Q: What is the target, and where does the binder sit?

A: It is KdsC, a 3-deoxy-D-manno-octulosonate 8-phosphate phosphatase from Pseudomonadota. The site spans a strand and neighbouring helices, and the binder is a 78-residue miniprotein. All structures and outcomes here are model predictions, plausible but not confirmed by measurement.

Q: The target sequence is: MSTDKLSRENIVEYLAGIELLSLDTDGVLTDGGIYFNDAGEEIRKFNVKDGMGIKLAQAKGVKVVIITSSSTPSIGHRAAALGVDHIYLGVSDKREKLTELCADLGLSFDQVVHMGDDLNDIPVMEMVGCPISVADAVQDTIATALFVTDKKGGDGAVREVCDLIVSAKNAGR

The starting binder is: GKYRYTLIFVPDPEAAGEDSPEAAIEAADEAAEEYFDEDSDVSLLVFNSGRVIVTLVADEVEVDVEGFTVTIVRVEVN

The two are predicted to dock like this:
């Protein structure tokens, strides 16, 4: 059974109450590509527009968390440079980690967006009040989401959601 | 006339003793935000070491960032 999707107009109303944006990295902040130079050094490709979106959402008081199964330092470097204070690398159980964070922050799951692209996001997406899929997510992940971005992972999907959150916060004042 | 730019951010030796990967990436991010074309592909390549490279397409890019030497390579886009 798939979840009915909200229109862009209706998701904005839903986003007005959001206090936490939870992000996977690979396939959400990136296109899923993992690159290596000749010395074997791992490289991630990020989108500058997504970073701008994260900073804008944070300026509206929305907390941002990155939760990823990857342990690669480049993700940590990017997140720290954006001022993301909640950075969890090497996480095997994203649902458990997000539950702990929400308890620490005093947030209910109804106040959380999780953006996902793959099957390992589904348990978190089923838990949060606003599950969002990127345009190029796997079909089962898309089926779970309340909203699917027009943009693909690593190609502005996070920026698109951040802009909707900012718009919702401005309208809700 | 647009050009494809590759910007390589290298910490200046005299400033680099306390520079972090985060500072270089932040500088690269801000430089890219200032000069990108809305429709252009803008990539931020982050290495595990914290090195950073920006690729973008723009008419003219001049970058002067305190604490960094920015190597600029450009190729005309046909």
């Amino acid at each position: 059974m798939s979840t009915d999707k909200l229109s862009r107009e209706n998701i904005v109303e839903y986003l007005a109450g959001i206090e936490l944006l939870s992000l996977d990295t690979d396939g959400v902040l990136t296109d899923g590509g993992i690159y290596f130079n000749d010395a074997g050094e791992e490289i991630r490709k990020f989108n500058v527009k997504d970073g701008m979106g994260i900073k804008l959402a944070q300026a509206k008081g929305v907390k941002v968390v990155i939760i990823t199964s990857s342990s690669t330092p480049s993700i940590g470097h990017r997140a720290a440079a954006l001022g993301v204070d909640h950075i969890y690398l090497g996480v095997s159980d994203k649902r458990e980690k997000l539950t702990e964070l929400c308890a620490d922050l005093g947030l209910s799951f109804d106040q959380v967006v999780h953006m996902g692209d793959d099957l390992n996001d589904i348990p978190v997406m089923e838990m949060v009040g606003c599950p969002i899929s990127v345009a190029d997510a796997v079909q089962d992940t898309i089926a779970t989401a309340l909203f699917v971005t027009d943009k693909k992972g690593g190609d502005g999907a996070v920026r698109e959601v951040c802009d909707l959150i900012v718009s919702a916060k401005n309208a809700g004042r | 006339g647009k050009y494809r730019y590759t910007l390589i951010f290298v910490p200046d030796p005299e400033a680099a003793g306390e520079d972090s990967p985060e500072a270089a990436i932040e500088a690269a991010d801000e430089a890219a935000e200032e000069y990108f074309d809305e429709d252009s592909d803008v990539s931020l390549l982050v290495f595990n070491s914290g090195r950073v490279i920006v690729t973008l397409v723009a008419d003219e890019v001049e970058v002067d960032v305190e604490g960094f030497t920015v190597t600029i390579v450009r190729v005309e886009v046909n």

What does D29Y/G50S do to this binder?

A: The binder's helical Asp29 forms a salt bridge with target Arg78, while Gly50 grazes target His77. Predicted binding is far weaker, and no reliable pose emerges. Losing the charge pair may contribute.

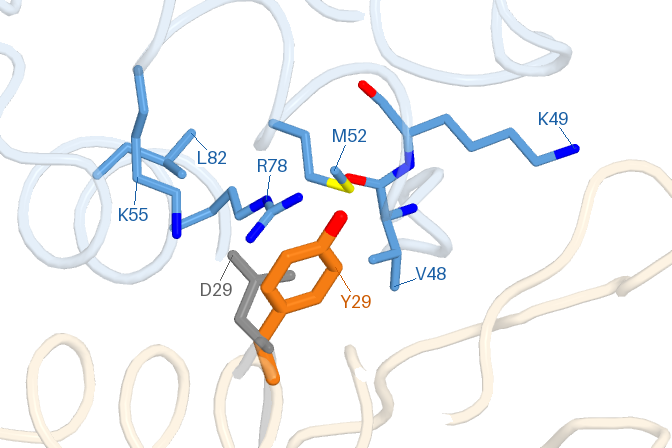
D29Y overlaid on the earlier pose near target Lys55 and Arg78, with the old side chain gray, the new orange and target residues blue. Dashes in these pictures mark polar contacts in a single prediction; some don't hold up in repeat predictions, and the text doesn't count them.

Q: What about F36V/L44Y?

A: Binder Phe36, in a loop, rests against target Lys49. Binder Leu44, in the second strand, pairs its backbone with target Phe46 and contacts Arg78. The modelled interface deteriorates sharply, leaving the pose uncertain. Valine may offer too little surface, or tyrosine too much bulk.

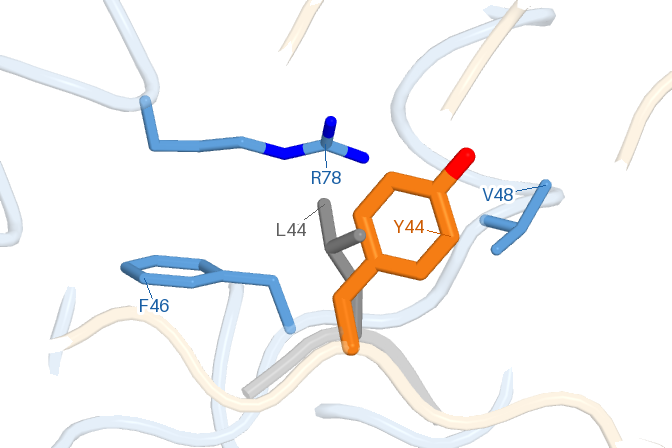
L44Y beside target Phe46, Val48 and Arg78.

Q: And L44K/F47W?

A: This changes the same leucine and binder Phe47, which lies against target Glu41 and Ile43. It is expected to reduce affinity greatly. No dependable pose remains, perhaps because lysine brings positive charge near target Arg78.

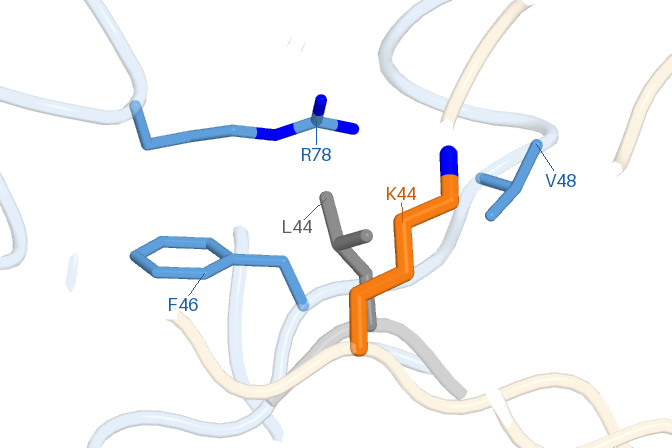
L44K overlaid on the earlier pose by target Phe46, Val48 and Arg78.

Q: How does D29R/F36Y fare?

A: It replaces the binder's partners for target Arg78 and Lys49, and is predicted to impair binding. Arg29 only brushes target Val48, Met52 and Lys55, while Tyr36 contacts Val48 and Lys49. The salt bridge to target Lys55 passes from binder Glu33 to Glu26. Arginine probably suits this positive patch poorly.

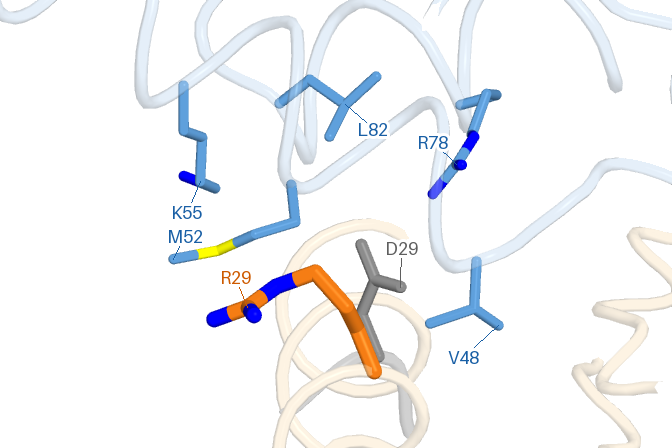
D29R among target Val48, Met52, Lys55 and Arg78.

Q: What happens with E26Q/V46I?

A: Binder Glu26 skims target Ala81; Val46 pairs its backbone with target Arg44 and contacts Phe46 and Ser74. The modelled interface improves, making this the current lead. Gln26 still skims Ala81, while Ile46 keeps valine's contacts and reaches target Arg78. Its extra carbon may fill space while retaining the branching that strands favor, though either substitution could be responsible.

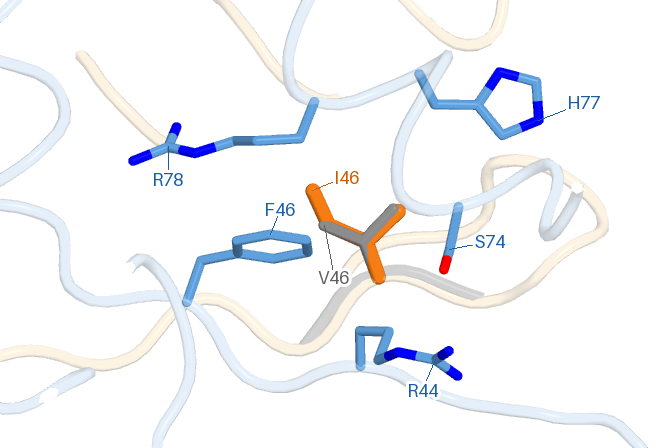
V46I beside target Arg44, Phe46, Ser74 and Arg78.

Q: What does N48L/S49Y do to that lead?

A: In a binder loop, Asn48 hydrogen-bonds with target Glu42, Ser74 and His77, and Ser49 with target Glu41. Predicted binding is much weaker, with no convincing pose. Larger, greasier side chains probably disrupt this polar network.

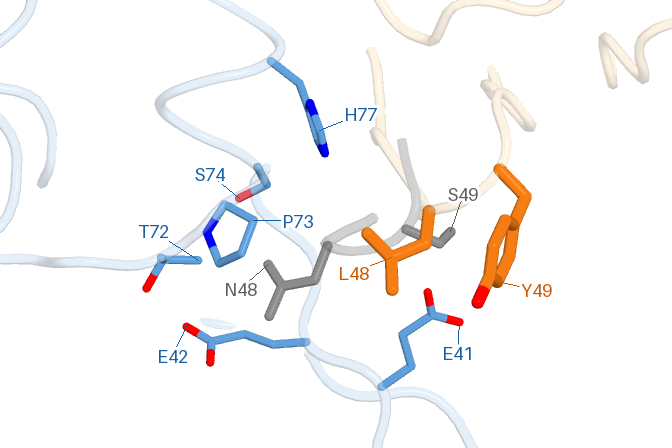
N48L/S49Y overlaid on the earlier pose near target Glu41, Glu42, Ser74 and His77.

Q: And S40Y/N48L?

A: Besides that asparagine, it changes binder Ser40, whose backbone bonds to target Lys49. This is predicted to impair binding severely. Tyr40 keeps its bond, but Leu48 abandons asparagine's partners for target Glu41, and binder Ile46 loses target Ser74. Leucine's inability to make side-chain hydrogen bonds is a likely cause.

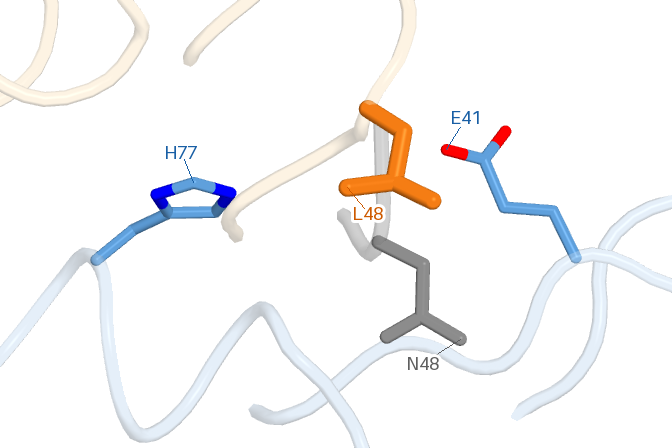
N48L near target Glu41 and His77, with the old binder overlaid on the new pose.

Q: What about E22V/I25V/F36R?

A: On the binder's helix, Glu22 bonds to target His77 and contacts Ala80 and Ala81, while Ile25 contacts His77 and Ala81. Binder Phe36 now touches target Val48 and Lys49. The mutant is expected to enhance affinity and becomes the current lead. Both valines keep the packing, though the His77 bond goes. Arg36 retains Lys49 but approaches the like-charged target Arg159, and binder Asp29 gains a salt bridge with target Lys55. Compact side chains may suit the alanine surface, but no substitution can be credited alone.

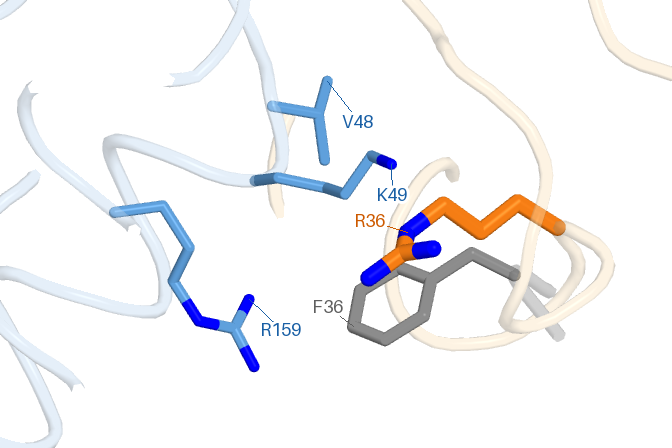
F36R near target Val48, Lys49 and Arg159, with the old binder overlaid on the new pose.

Q: How does V25H/D41L/G50A fare?

A: Binder Val25 contacts target His77 and Ala81, Asp41 forms a salt bridge with target Lys49, and Gly50 grazes His77. The modelled interface deteriorates greatly. His25 adds target Phe46 and Arg78, Leu41 rests on target Asp155, and Ala50 has no steady partner. The bridges from binder positions 29 to Lys55 and 41 to Lys49 vanish, possibly outweighing the added packing.

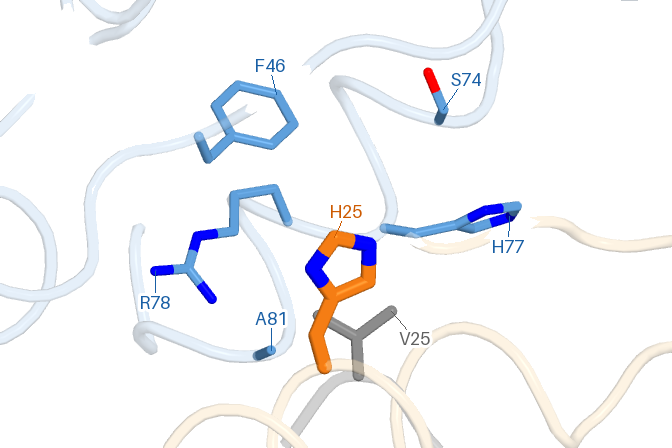
V25H among target Phe46, His77, Arg78 and Ala81.

Q: And Q26N/L44M?

A: Binder Gln26 skims target Ala81, and Leu44 now contacts target Val48 besides pairing with Phe46. Predicted binding is weaker. Asn26 settles against Ala81, while Met44 keeps the backbone pairing but loses Val48. Leucine's branched shape may fit better.

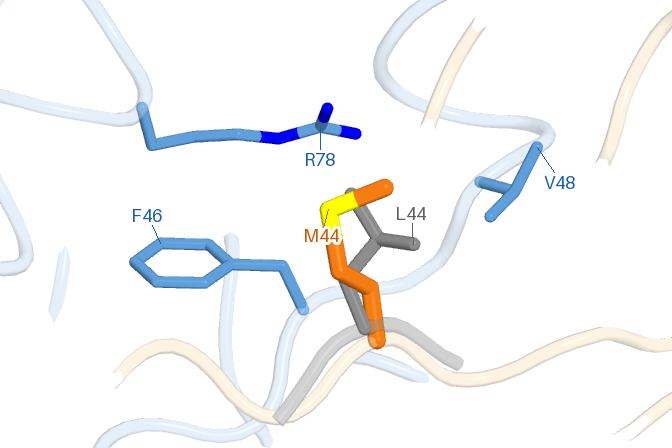
L44M beside target Phe46, Val48 and Arg78.

Q: What does E33I/S43F do?

A: Binder Glu33 lies against target Val48 and Met52, and Ser43 against target Lys45. A large drop in affinity is expected, and the pose is unresolved. Phenylalanine might crowd the strand, or isoleucine might unsettle the helix.

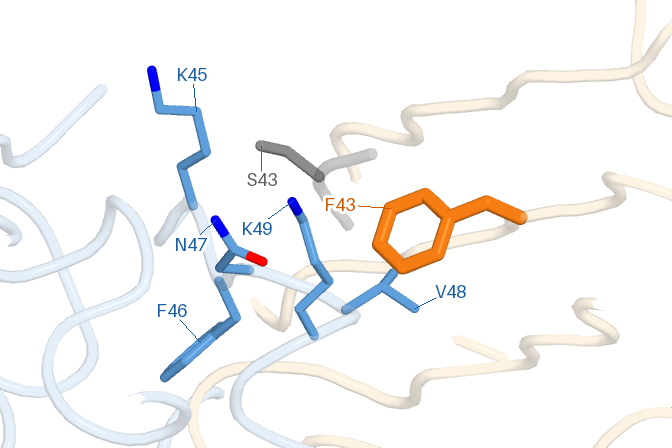
S43F overlaid on the earlier pose near target Lys45, Phe46 and Asn47.

Q: And E33L/S43D, at the same positions?

A: This too is predicted to impair binding greatly. Both new residues keep the old partners, while binder Ala32 loses target Val48. The contacts hardly explain so large an effect.

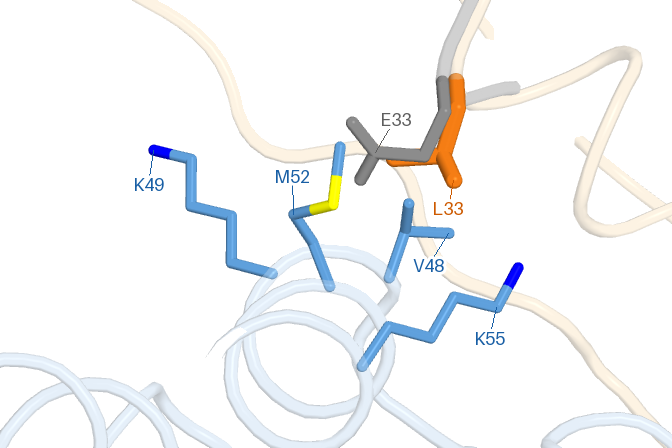
E33L near target Val48, Met52 and Lys55.

Q: What about P21S/L45V?

A: Binder Pro21 rests on target His77, and Leu45 on target Lys45. The modelled interface deteriorates. Ser21 retains its partner, but Val45 only brushes target Ile43, Arg44 and Lys45, suggesting it is too short.

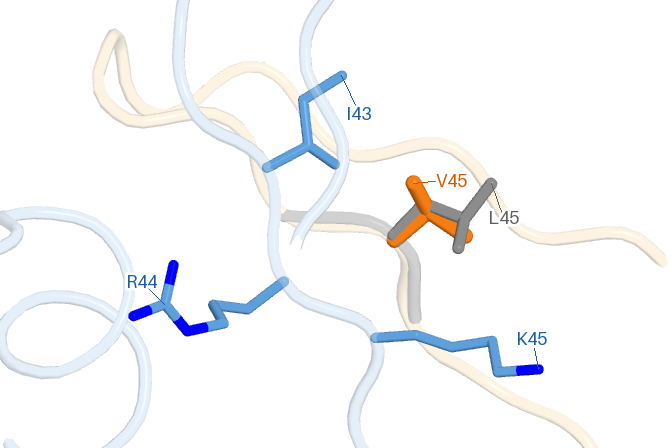
L45V opposite target Ile43, Arg44 and Lys45.

Q: How does D59E/V75E fare?

A: Neither binder Asp59, in a loop, nor Val75, in the fourth strand, steadily touches the target. Predicted binding is stronger, so this becomes the current lead. The glutamates make no steady contact either, and binder Asn48 and Ser49 lose their hydrogen bonds to target Glu42 and Glu41, respectively. The contacts do not explain the gain.

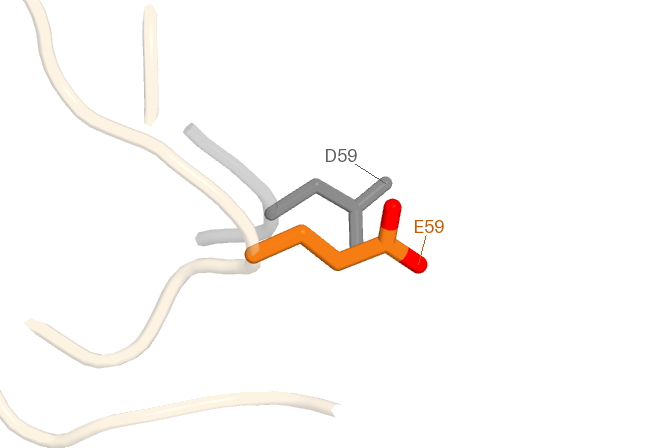
D59E, with no target residue close enough to draw.

Q: And V22M/S43N?

A: Binder Val22 contacts target Ala80 and Ala81, and Ser43 contacts target Lys45. Predicted binding is essentially unchanged, and the lead stays. Both replacements keep those partners, suggesting some tolerance here.

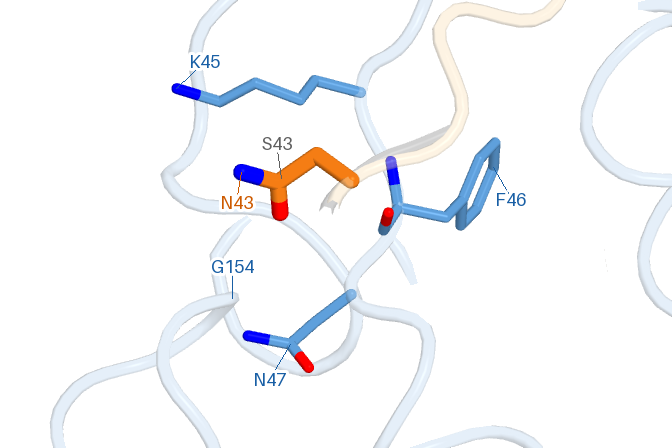
S43N near target Lys45, Phe46 and Asn47.

Q: What happens with L44R/G50S?

A: Binder Leu44 meets target Phe46 and Val48, while Gly50 grazes target His77. The mutant is expected to reduce affinity sharply and has no trustworthy pose. Arginine probably fits poorly between hydrophobic residues and target Arg78, though serine may contribute.

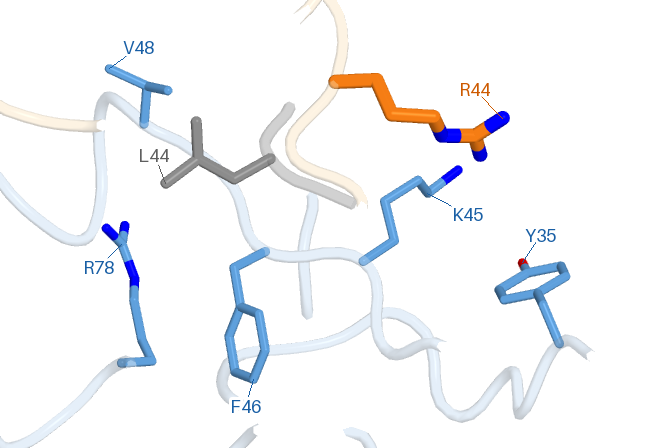
L44R overlaid on the earlier pose by target Phe46, Val48 and Arg78.

Q: And D29F/E33L/F47Y?

A: Binder Asp29 bridges target Lys55 and Arg78, Glu33 contacts target Val48 and Met52, and Phe47 contacts target Glu41 and Ile43. Predicted binding is weaker. Leu33 and Tyr47 keep those partners, while Phe29 spreads over target Val48, Gly51, Met52, Lys55 and Leu82. That packing apparently fails to repay the lost salt bridges.

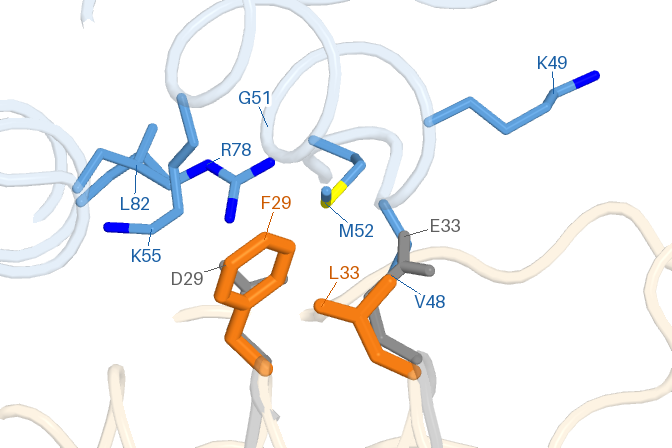
D29F/E33L among target Val48, Met52, Lys55, Arg78 and Leu82.

Q: Which design is best overall?

A: The lead carrying E22V/I25V/E26Q/F36R/V46I/D59E/V75E, with a confidently modelled interface and far stronger predicted binding than the start.

Its sequence is: GKYRYTLIFVPDPEAAGEDSPVAAVQAADEAAEEYRDEDSDVSLLIFNSGRVIVTLVAEEVEVDVEGFTVTIVREEVN

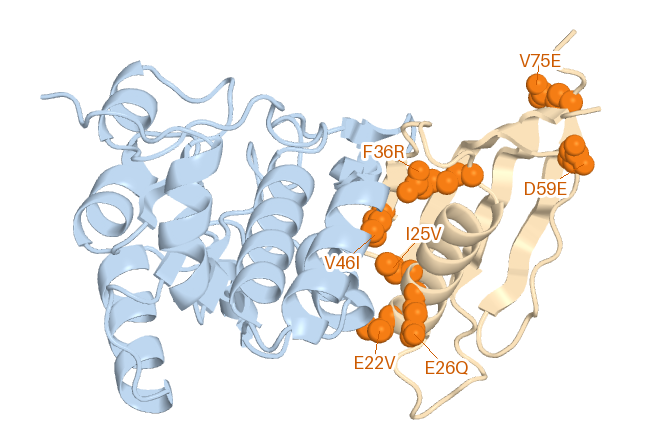
The final complex, with the target pale blue, the binder pale orange and side chains differing from the start as orange spheres.

Q: What does this target want from a binder?

A: The predictions favor a strand paired with target Arg44 and Phe46, carrying branched hydrophobic residues: Leu44, Leu45 and Ile46. On the binder's helix, they favor compact nonpolar residues at 21, 22 and 25 against target His77, Ala80 and Ala81, although methionine is tolerated at 22. Binder Asp29 supplies negative charge for target Lys55 and Arg78, Asp41 does so for target Lys49, and Asn48 offers hydrogen bonds around target Ser74 and His77.

They disfavor losing those acids, aromatic or positive residues at binder position 44, hydrophobic replacements at 33 or 48, and enlarging Gly50. Every mutant combines substitutions, so these preferences remain inferences.